The binder covers a mostly helical surface of the DUF4298 domain-containing protein from Streptococcus parauberis, where aromatic and polar side chains lie among many acidic ones. All structures and binding effects described here are computed, not measured.

Target sequence: MIYKKNINIVKKIEKLMKSIEGLQAVYEDYRELRTFYDSVEWQSLYKETTENNRLDVLDENQLFDLIGQHNDCLGDLLELSATMYKEI

Starting minibinder, 90 residues: SDEEEAEAEEEEVKEIEAEAAAGELTADEIANHIKRTRRKKARLEYRLNRLENEYNNGAEYPEVVKEAITATKGRVVRAGKTLNRIRALQ

Co-folded model of the target and the binder:
């Protein structure tokens, strides 16, 4: 019983550390995307493009969703950190 | 496109439903899907409110904003349907 909990906890911590490393590795690229998203006049861009030459890699919805996911991740990490700190 | 986005969203929900049916999702994982879907819906509702305000206050490109309003309403409706489907897995 206790040994199963220990193994599971170790695996979860290791997975979290790995995921943090992954985000750290791409964070500068993410900041550039977020800055780009905030700088674009999306109404003007869509007015000037046609459906045939639409920029799929610059899809506003994809960037909106990505930024939202990061905001969710940040909020969850701050909440978890506060919880763990209170129990040290 | 709106149609491609809806199809991708439907496939994602089907994958979650299949994982649940196979017993591959824990109660906590299902709760996390619900939480993230609820937050996505809330972000879309906020975006919709901003777009409607922009349209009502004399947008520079009102035809583009109106198209965005219609598309965002569709995303809100689909997020609500997704939320209901995932809640049914609990």
């Amino acid at each position: 019983m206790i040994y199963k909990k220990n193994i599971n906890i170790v695996k979860k911590i290791e997975k979290l550390m790995k995921s943090i490393e992954g985000l750290q590795a791409v964070y500068e690229d993410y900041r550039e995307l977020r800055t780009f998203y905030d700088s674009v006049e999306w109404q003007s861009l869509y007015k000037e493009t046609t459906e045939n030459n639409r920029l799929d890699v610059l899809d506003e919805n994809q960037l909106f969703d990505l930024i939202g996911q990061h905001n969710d991740c940040l909020g969850d990490l701050l909440e978890l950190s506060a919880t763990m700190y209170k129990e040290i | 496109s709106d149609e491609e986005e809806a199809e991708a969203e439907e496939e994602e929900v089907k994958e979650i439903e299949a994982e649940a049916a196979a017993g591959e999702l824990t109660a906590d994982e299902i709760a996390n899907h619900i939480k993230r879907t609820r937050r996505k819906k809330a972000r879309l509702e906020y975006r919709l409110n901003r777009l409607e305000n922009e349209y009502n206050n004399g947008a520079e490109y009102p035809e583009v904003v109106k198209e965005a309003i219609t598309a965002t309403k569709g995303r809100v409706v689909r997020a609500g349907k997704t939320l209901n489907r995932i809640r049914a897995l609990q």

Each design is made from the baseline, the best sequence so far.

Design 1 is R39->K + E54->R + Y61->D. Binder R39 contacts target D72 and D76, E54 hydrogen-bonds to target Q43, and Y61 lies against target Q43, S44 and K47. Compared with the baseline, the edits are predicted to reduce affinity greatly. No reliable complex emerges; losing the aromatic ring may contribute, but no edit is isolated.

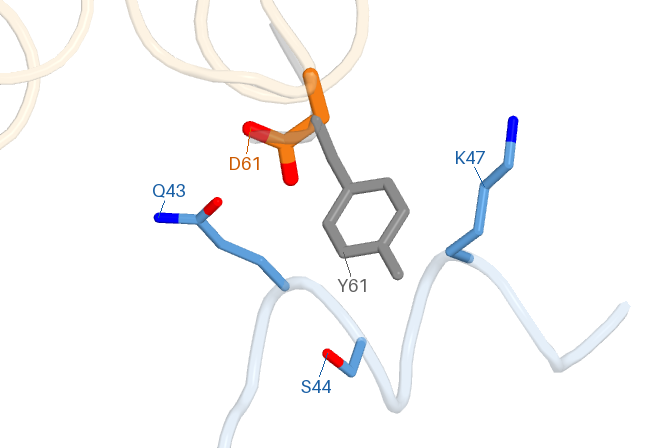
Y61->D overlaid on the baseline pose near target Q43, S44 and K47, with the old side chain gray, the new one orange and target residues blue. Each close-up shows one of several predicted models, with close polar atoms joined by dashes; the text counts only contacts that most of the models share.

Design 2, R47->K, changes a helix 2 arginine that pairs with target E60, hydrogen-bonds to N61 and rests against E60 and F64. The edit is expected to improve binding and is carried forward. Lysine keeps the salt bridge, hydrogen bond and F64 contact. It may fit these surroundings more easily, though the contacts do not explain the gain.

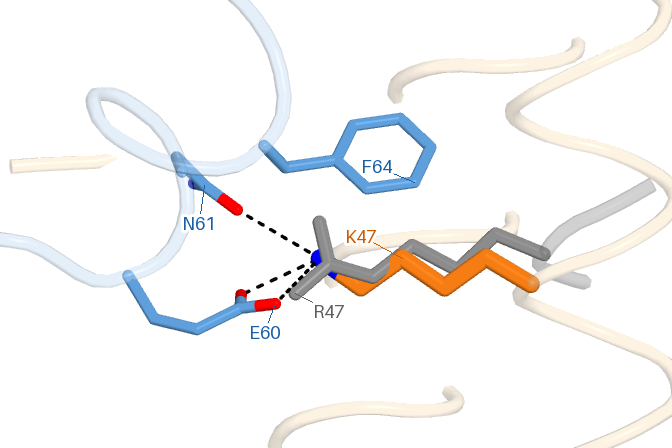
R47->K with target E60, N61 and F64.

Design 3, K47->V + E60->N, replaces that lysine and the binder's own E60, a loop residue grazing target Q43. The pair is predicted to weaken binding sharply. The binder cannot be placed reliably, plausibly because valine has neither the reach nor the charge to pair with target E60.

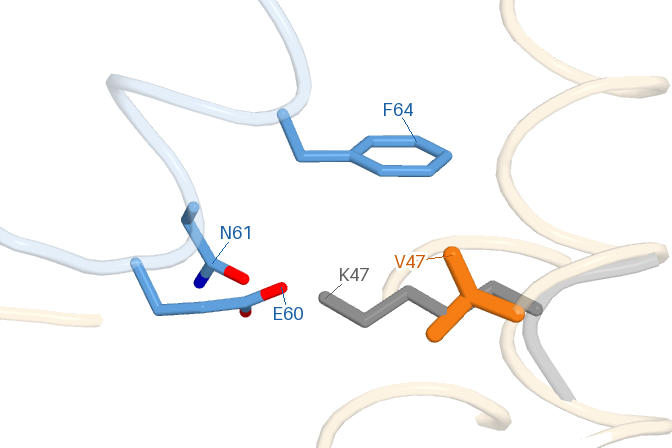
K47->V overlaid on the baseline pose, with target E60, N61 and F64.

Design 4 is R43->I + A59->N + R75->Q. Binder R43 lies over target F64 and G68 and pairs with D72, A59 brushes target Q43, and R75 engages target N61 and D65. Next to the baseline, the variant is predicted to bind far worse. Its binding mode is unresolved; removing two cations that face acidic residues is a possible cause.

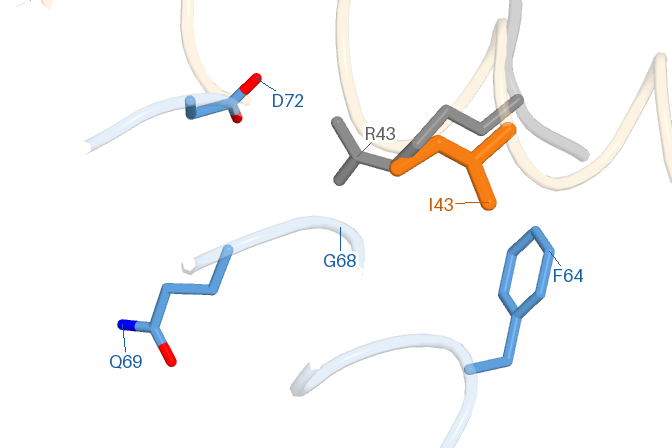
R43->I overlaid on the baseline pose, with target F64, G68, Q69 and D72.

Design 5 is D2->R + R36->V + E54->Q. Binder D2 grazes target N61, R36 pairs with target D76, and E54 hydrogen-bonds to target Q43. With these edits, the binder is expected to hold the target much more loosely. R2 and V36 make no lasting contact, and Q54 only skims Q43. Binder K35 and K47 also lose their bonds to target D76 and N61, suggesting a cumulative polar loss.

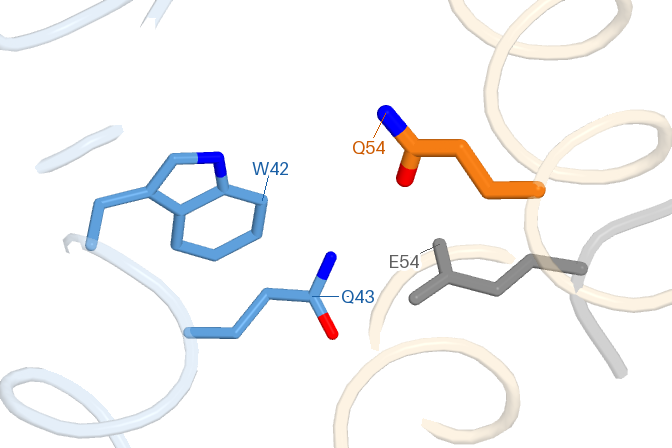
E54->Q with target W42 and Q43.

Design 6, D2->H + R36->T + L44->I, alters binder residues facing target N61, D76 and F64, respectively. Following these edits, the target is predicted to be bound about as well as by the baseline, which is retained. T36 makes no lasting contact and I44 scarcely reaches F64, but the binder shifts: H2 meets target V57, while K40 and R50 pair with target D65 and E41. These gains may offset the losses.

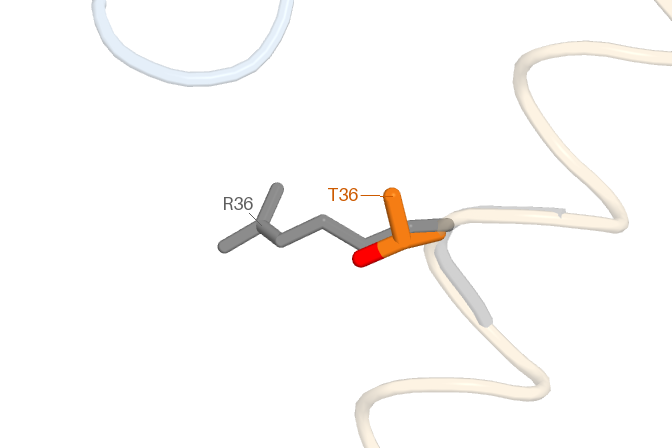
R36->T with the old binder overlaid on the new pose and no target residue close enough to draw.

Design 7 is E5->L + A59->T. Binder E5, in helix 1, hydrogen-bonds to target N61 near the like-charged D59, and A59 brushes target Q43. Relative to the baseline, the pair is predicted to reduce affinity. T59 remains marginal, and L5 touches N61 without a hydrogen bond. Binder K47 also loses its bond to N61, and these losses may outweigh new contacts with target W42 and Y46.

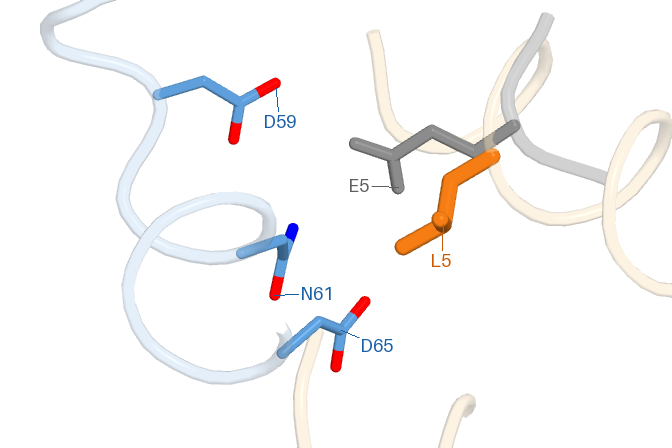
E5->L with target D59, N61 and D65.

Design 8, E5->H, changes only that glutamate beside target D59 and N61. It is expected to weaken binding. Histidine rests against target N61 and Q62, but the hydrogen bond disappears, as does the packing of binder R75 against N61. Relieving the charge repulsion is apparently not enough to compensate.

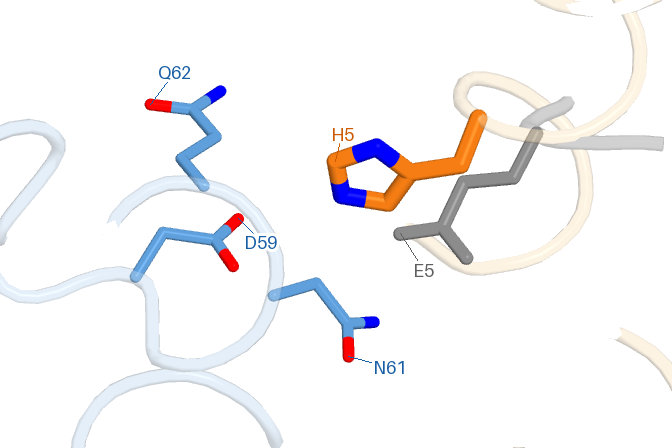
E5->H with target D59, N61 and Q62.

Design 9, V13->I + A27->D, alters positions in binder helices 1 and 2 that have no persistent target contact. The computation predicts essentially unchanged binding, and the baseline stays. Neither new side chain engages the target, which probably explains the tolerance.

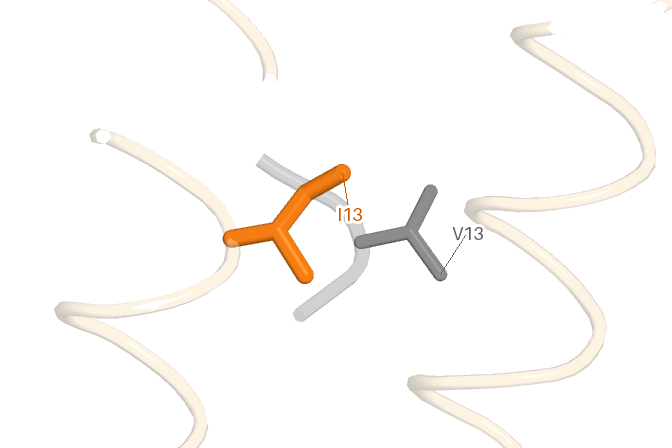
V13->I, with no target residue close enough to draw.

Design 10, R43->W, replaces the arginine that covers target F64 and G68 and pairs with D72. Next to the baseline, this variant is predicted to bind far worse. No dependable complex is obtained. Among these neighbours, the rigid indole may be unable to pack well enough to replace the flexible, charged arginine.

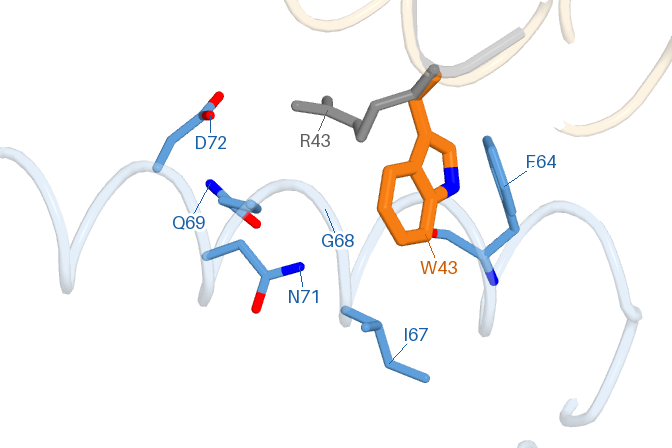
R43->W overlaid on the baseline pose, with target F64, I67, G68, Q69, N71 and D72.

Design 11, L25->I + T26->D + R43->W, combines the same replacement over target F64 with edits at two binder loop positions lacking stable target contacts. The resulting binder is expected to hold the target much more loosely. Its placement is again uncertain, and the tryptophan alone could account for this.

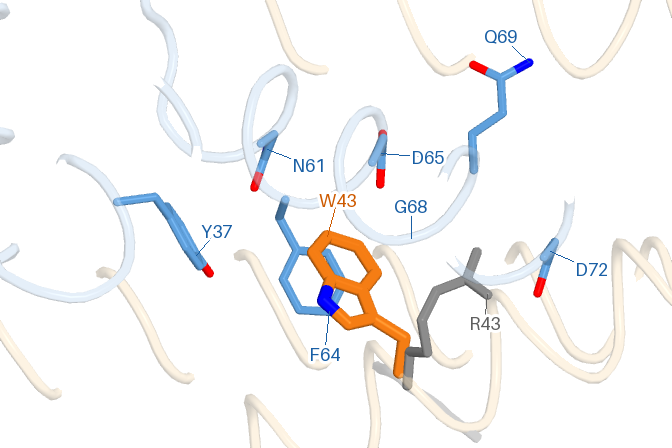
R43->W overlaid on the baseline pose, with target residues including Y37, N61, F64 and D72.

Design 12 is R36->M + R43->W + Y61->N. The two binder arginines pair with target D76 and D72, while Y61 lies along target Q43, S44 and K47. Following these edits, the target is predicted to be bound far worse than by the baseline. No clear binding mode results, and lost charge, lost tyrosine packing and the indole could each contribute.

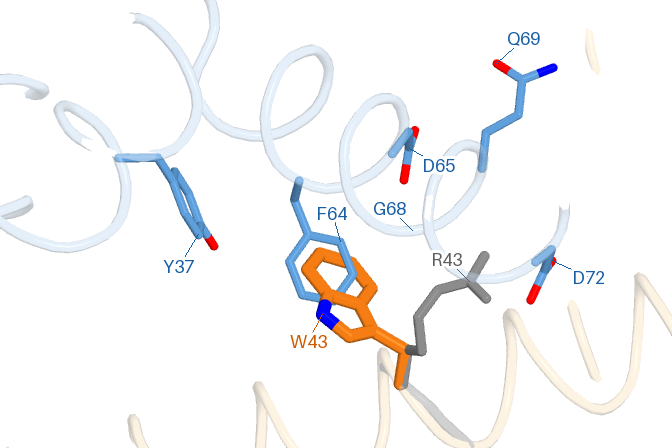
R43->W overlaid on the baseline pose, with target Y37, F64, D65, G68, Q69 and D72.

Design 13 is K40->Y + R75->T. Binder K40 just reaches target D65, whereas R75, in helix 3, forms a salt bridge with it and hydrogen-bonds to target N61. Compared with the baseline, the pair is predicted to reduce affinity greatly. The new contacts cannot be assigned, but withdrawing both cations near D65 is a plausible cause.

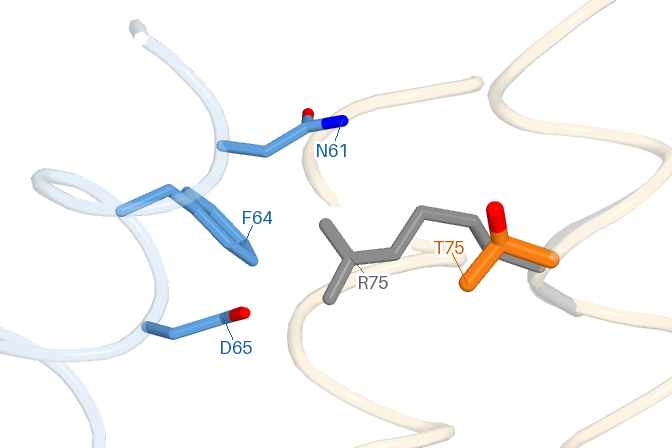
R75->T overlaid on the baseline pose, with target N61, F64 and D65.

Design 14 is E5->Q + A68->L. Binder E5 bonds to target N61 beside D59, and A68, in helix 3, has no regular partner. The pair is expected to improve binding and becomes the baseline. Q5 rests against N61 without the hydrogen bond or the repulsion, and L68 reaches target W42 and E60. Elsewhere, binder K35 gains a salt bridge to target E79, while R43 loses its bridge to target D72. Since the other designs edited at position 5 fare worse, leucine's added nonpolar packing is the likelier contributor, although neither edit is tested alone.

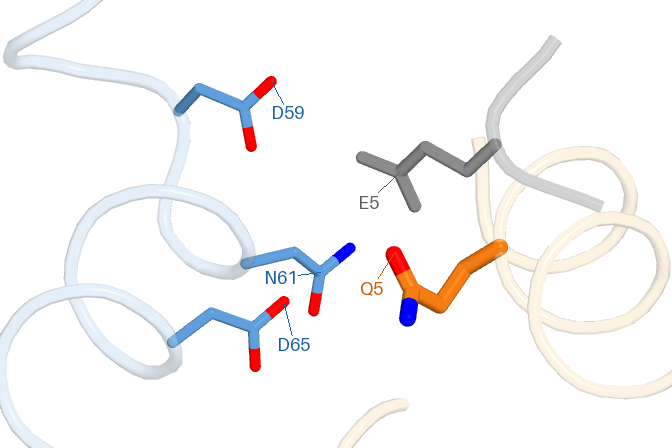
E5->Q with target D59, N61 and D65.

Design 15, R43->W + L44->A + K47->R, alters three helix 2 residues that all touch target F64. Binder R43 now also lies against target I67 and G68, and K47 bonds to target Y37 and E60. The computation predicts stronger binding, and all three edits are carried forward. W43 nestles against target Y37, F64 and I67, keeping the arginine's hydrogen bond to the F64 backbone. A44 still touches F64, and R47 pairs with target D38 as well as E60. The small alanine may make room for the indole, and the D72 bridge is no longer there to lose. Binder R47 or the inherited edits could also explain why tryptophan is now accommodated.

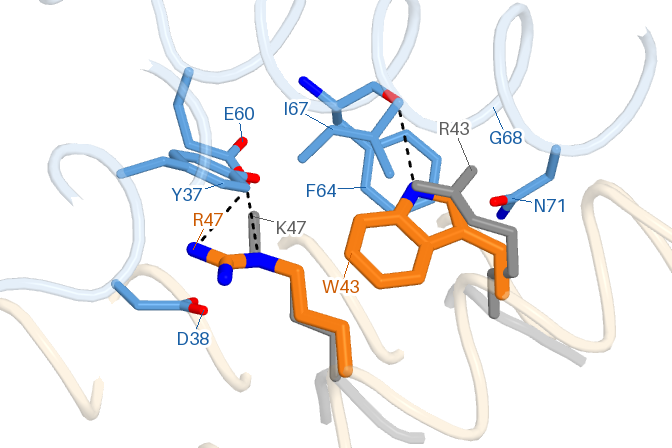
R43->W + K47->R with target Y37, D38, E60, F64, I67, G68 and N71.

Design 16 is R39->G + E67->S. Binder R39 forms salt bridges with target D72, D76 and E79, and E67 leans on and hydrogen-bonds to target Y46. Next to the baseline, the variant is predicted to bind worse. Neither small residue keeps a target contact, and binder R36 loses its bridge to D72. These losses probably explain the decline, and glycine may also destabilize helix 2.

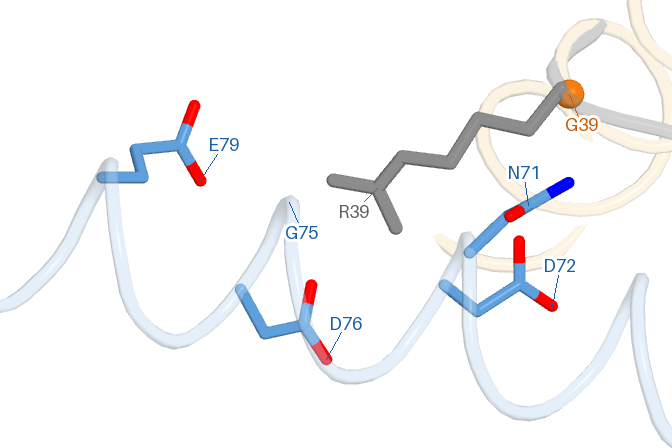
R39->G with target N71, D72, G75, D76 and E79.

The best overall is design 15, predicted to bind far better than the start. It differs by E5->Q + R43->W + L44->A + A68->L, position 47 having returned to arginine.

Final sequence: SDEEQAEAEEEEVKEIEAEAAAGELTADEIANHIKRTRRKKAWAEYRLNRLENEYNNGAEYPEVVKELITATKGRVVRAGKTLNRIRALQ

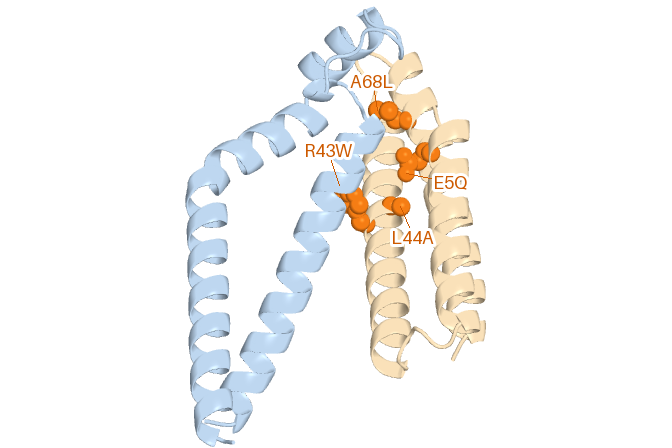
The final complex, with the target pale blue, the binder pale orange and side chains that differ from the start as orange spheres.

The predictions favor a binder that packs around target F64 and meets the surrounding acids with long, positive side chains. At the centre, they favor binder W43 together with a small A44 and a cationic R47, plus a nonpolar L68 against target W42. Binder K35, R36 and R39 supply positive charge to the target patch of D72, D76 and E79, while binder R47, R50 and R75 serve target D38 and E60. Along the target helix spanning Q43 to K47, the favored binder has an aromatic Y61, a nonpolar V64 and hydrogen-bonding glutamates at 54 and 67. Glutamine at binder position 5 is supported only alongside L68.

The predictions disfavor leucine or histidine at position 5, and tryptophan at 43 without accompanying changes nearby. They also argue against short, uncharged residues at 39, 47 or 75 and against replacing E54 or Y61, although that evidence comes from combined edits.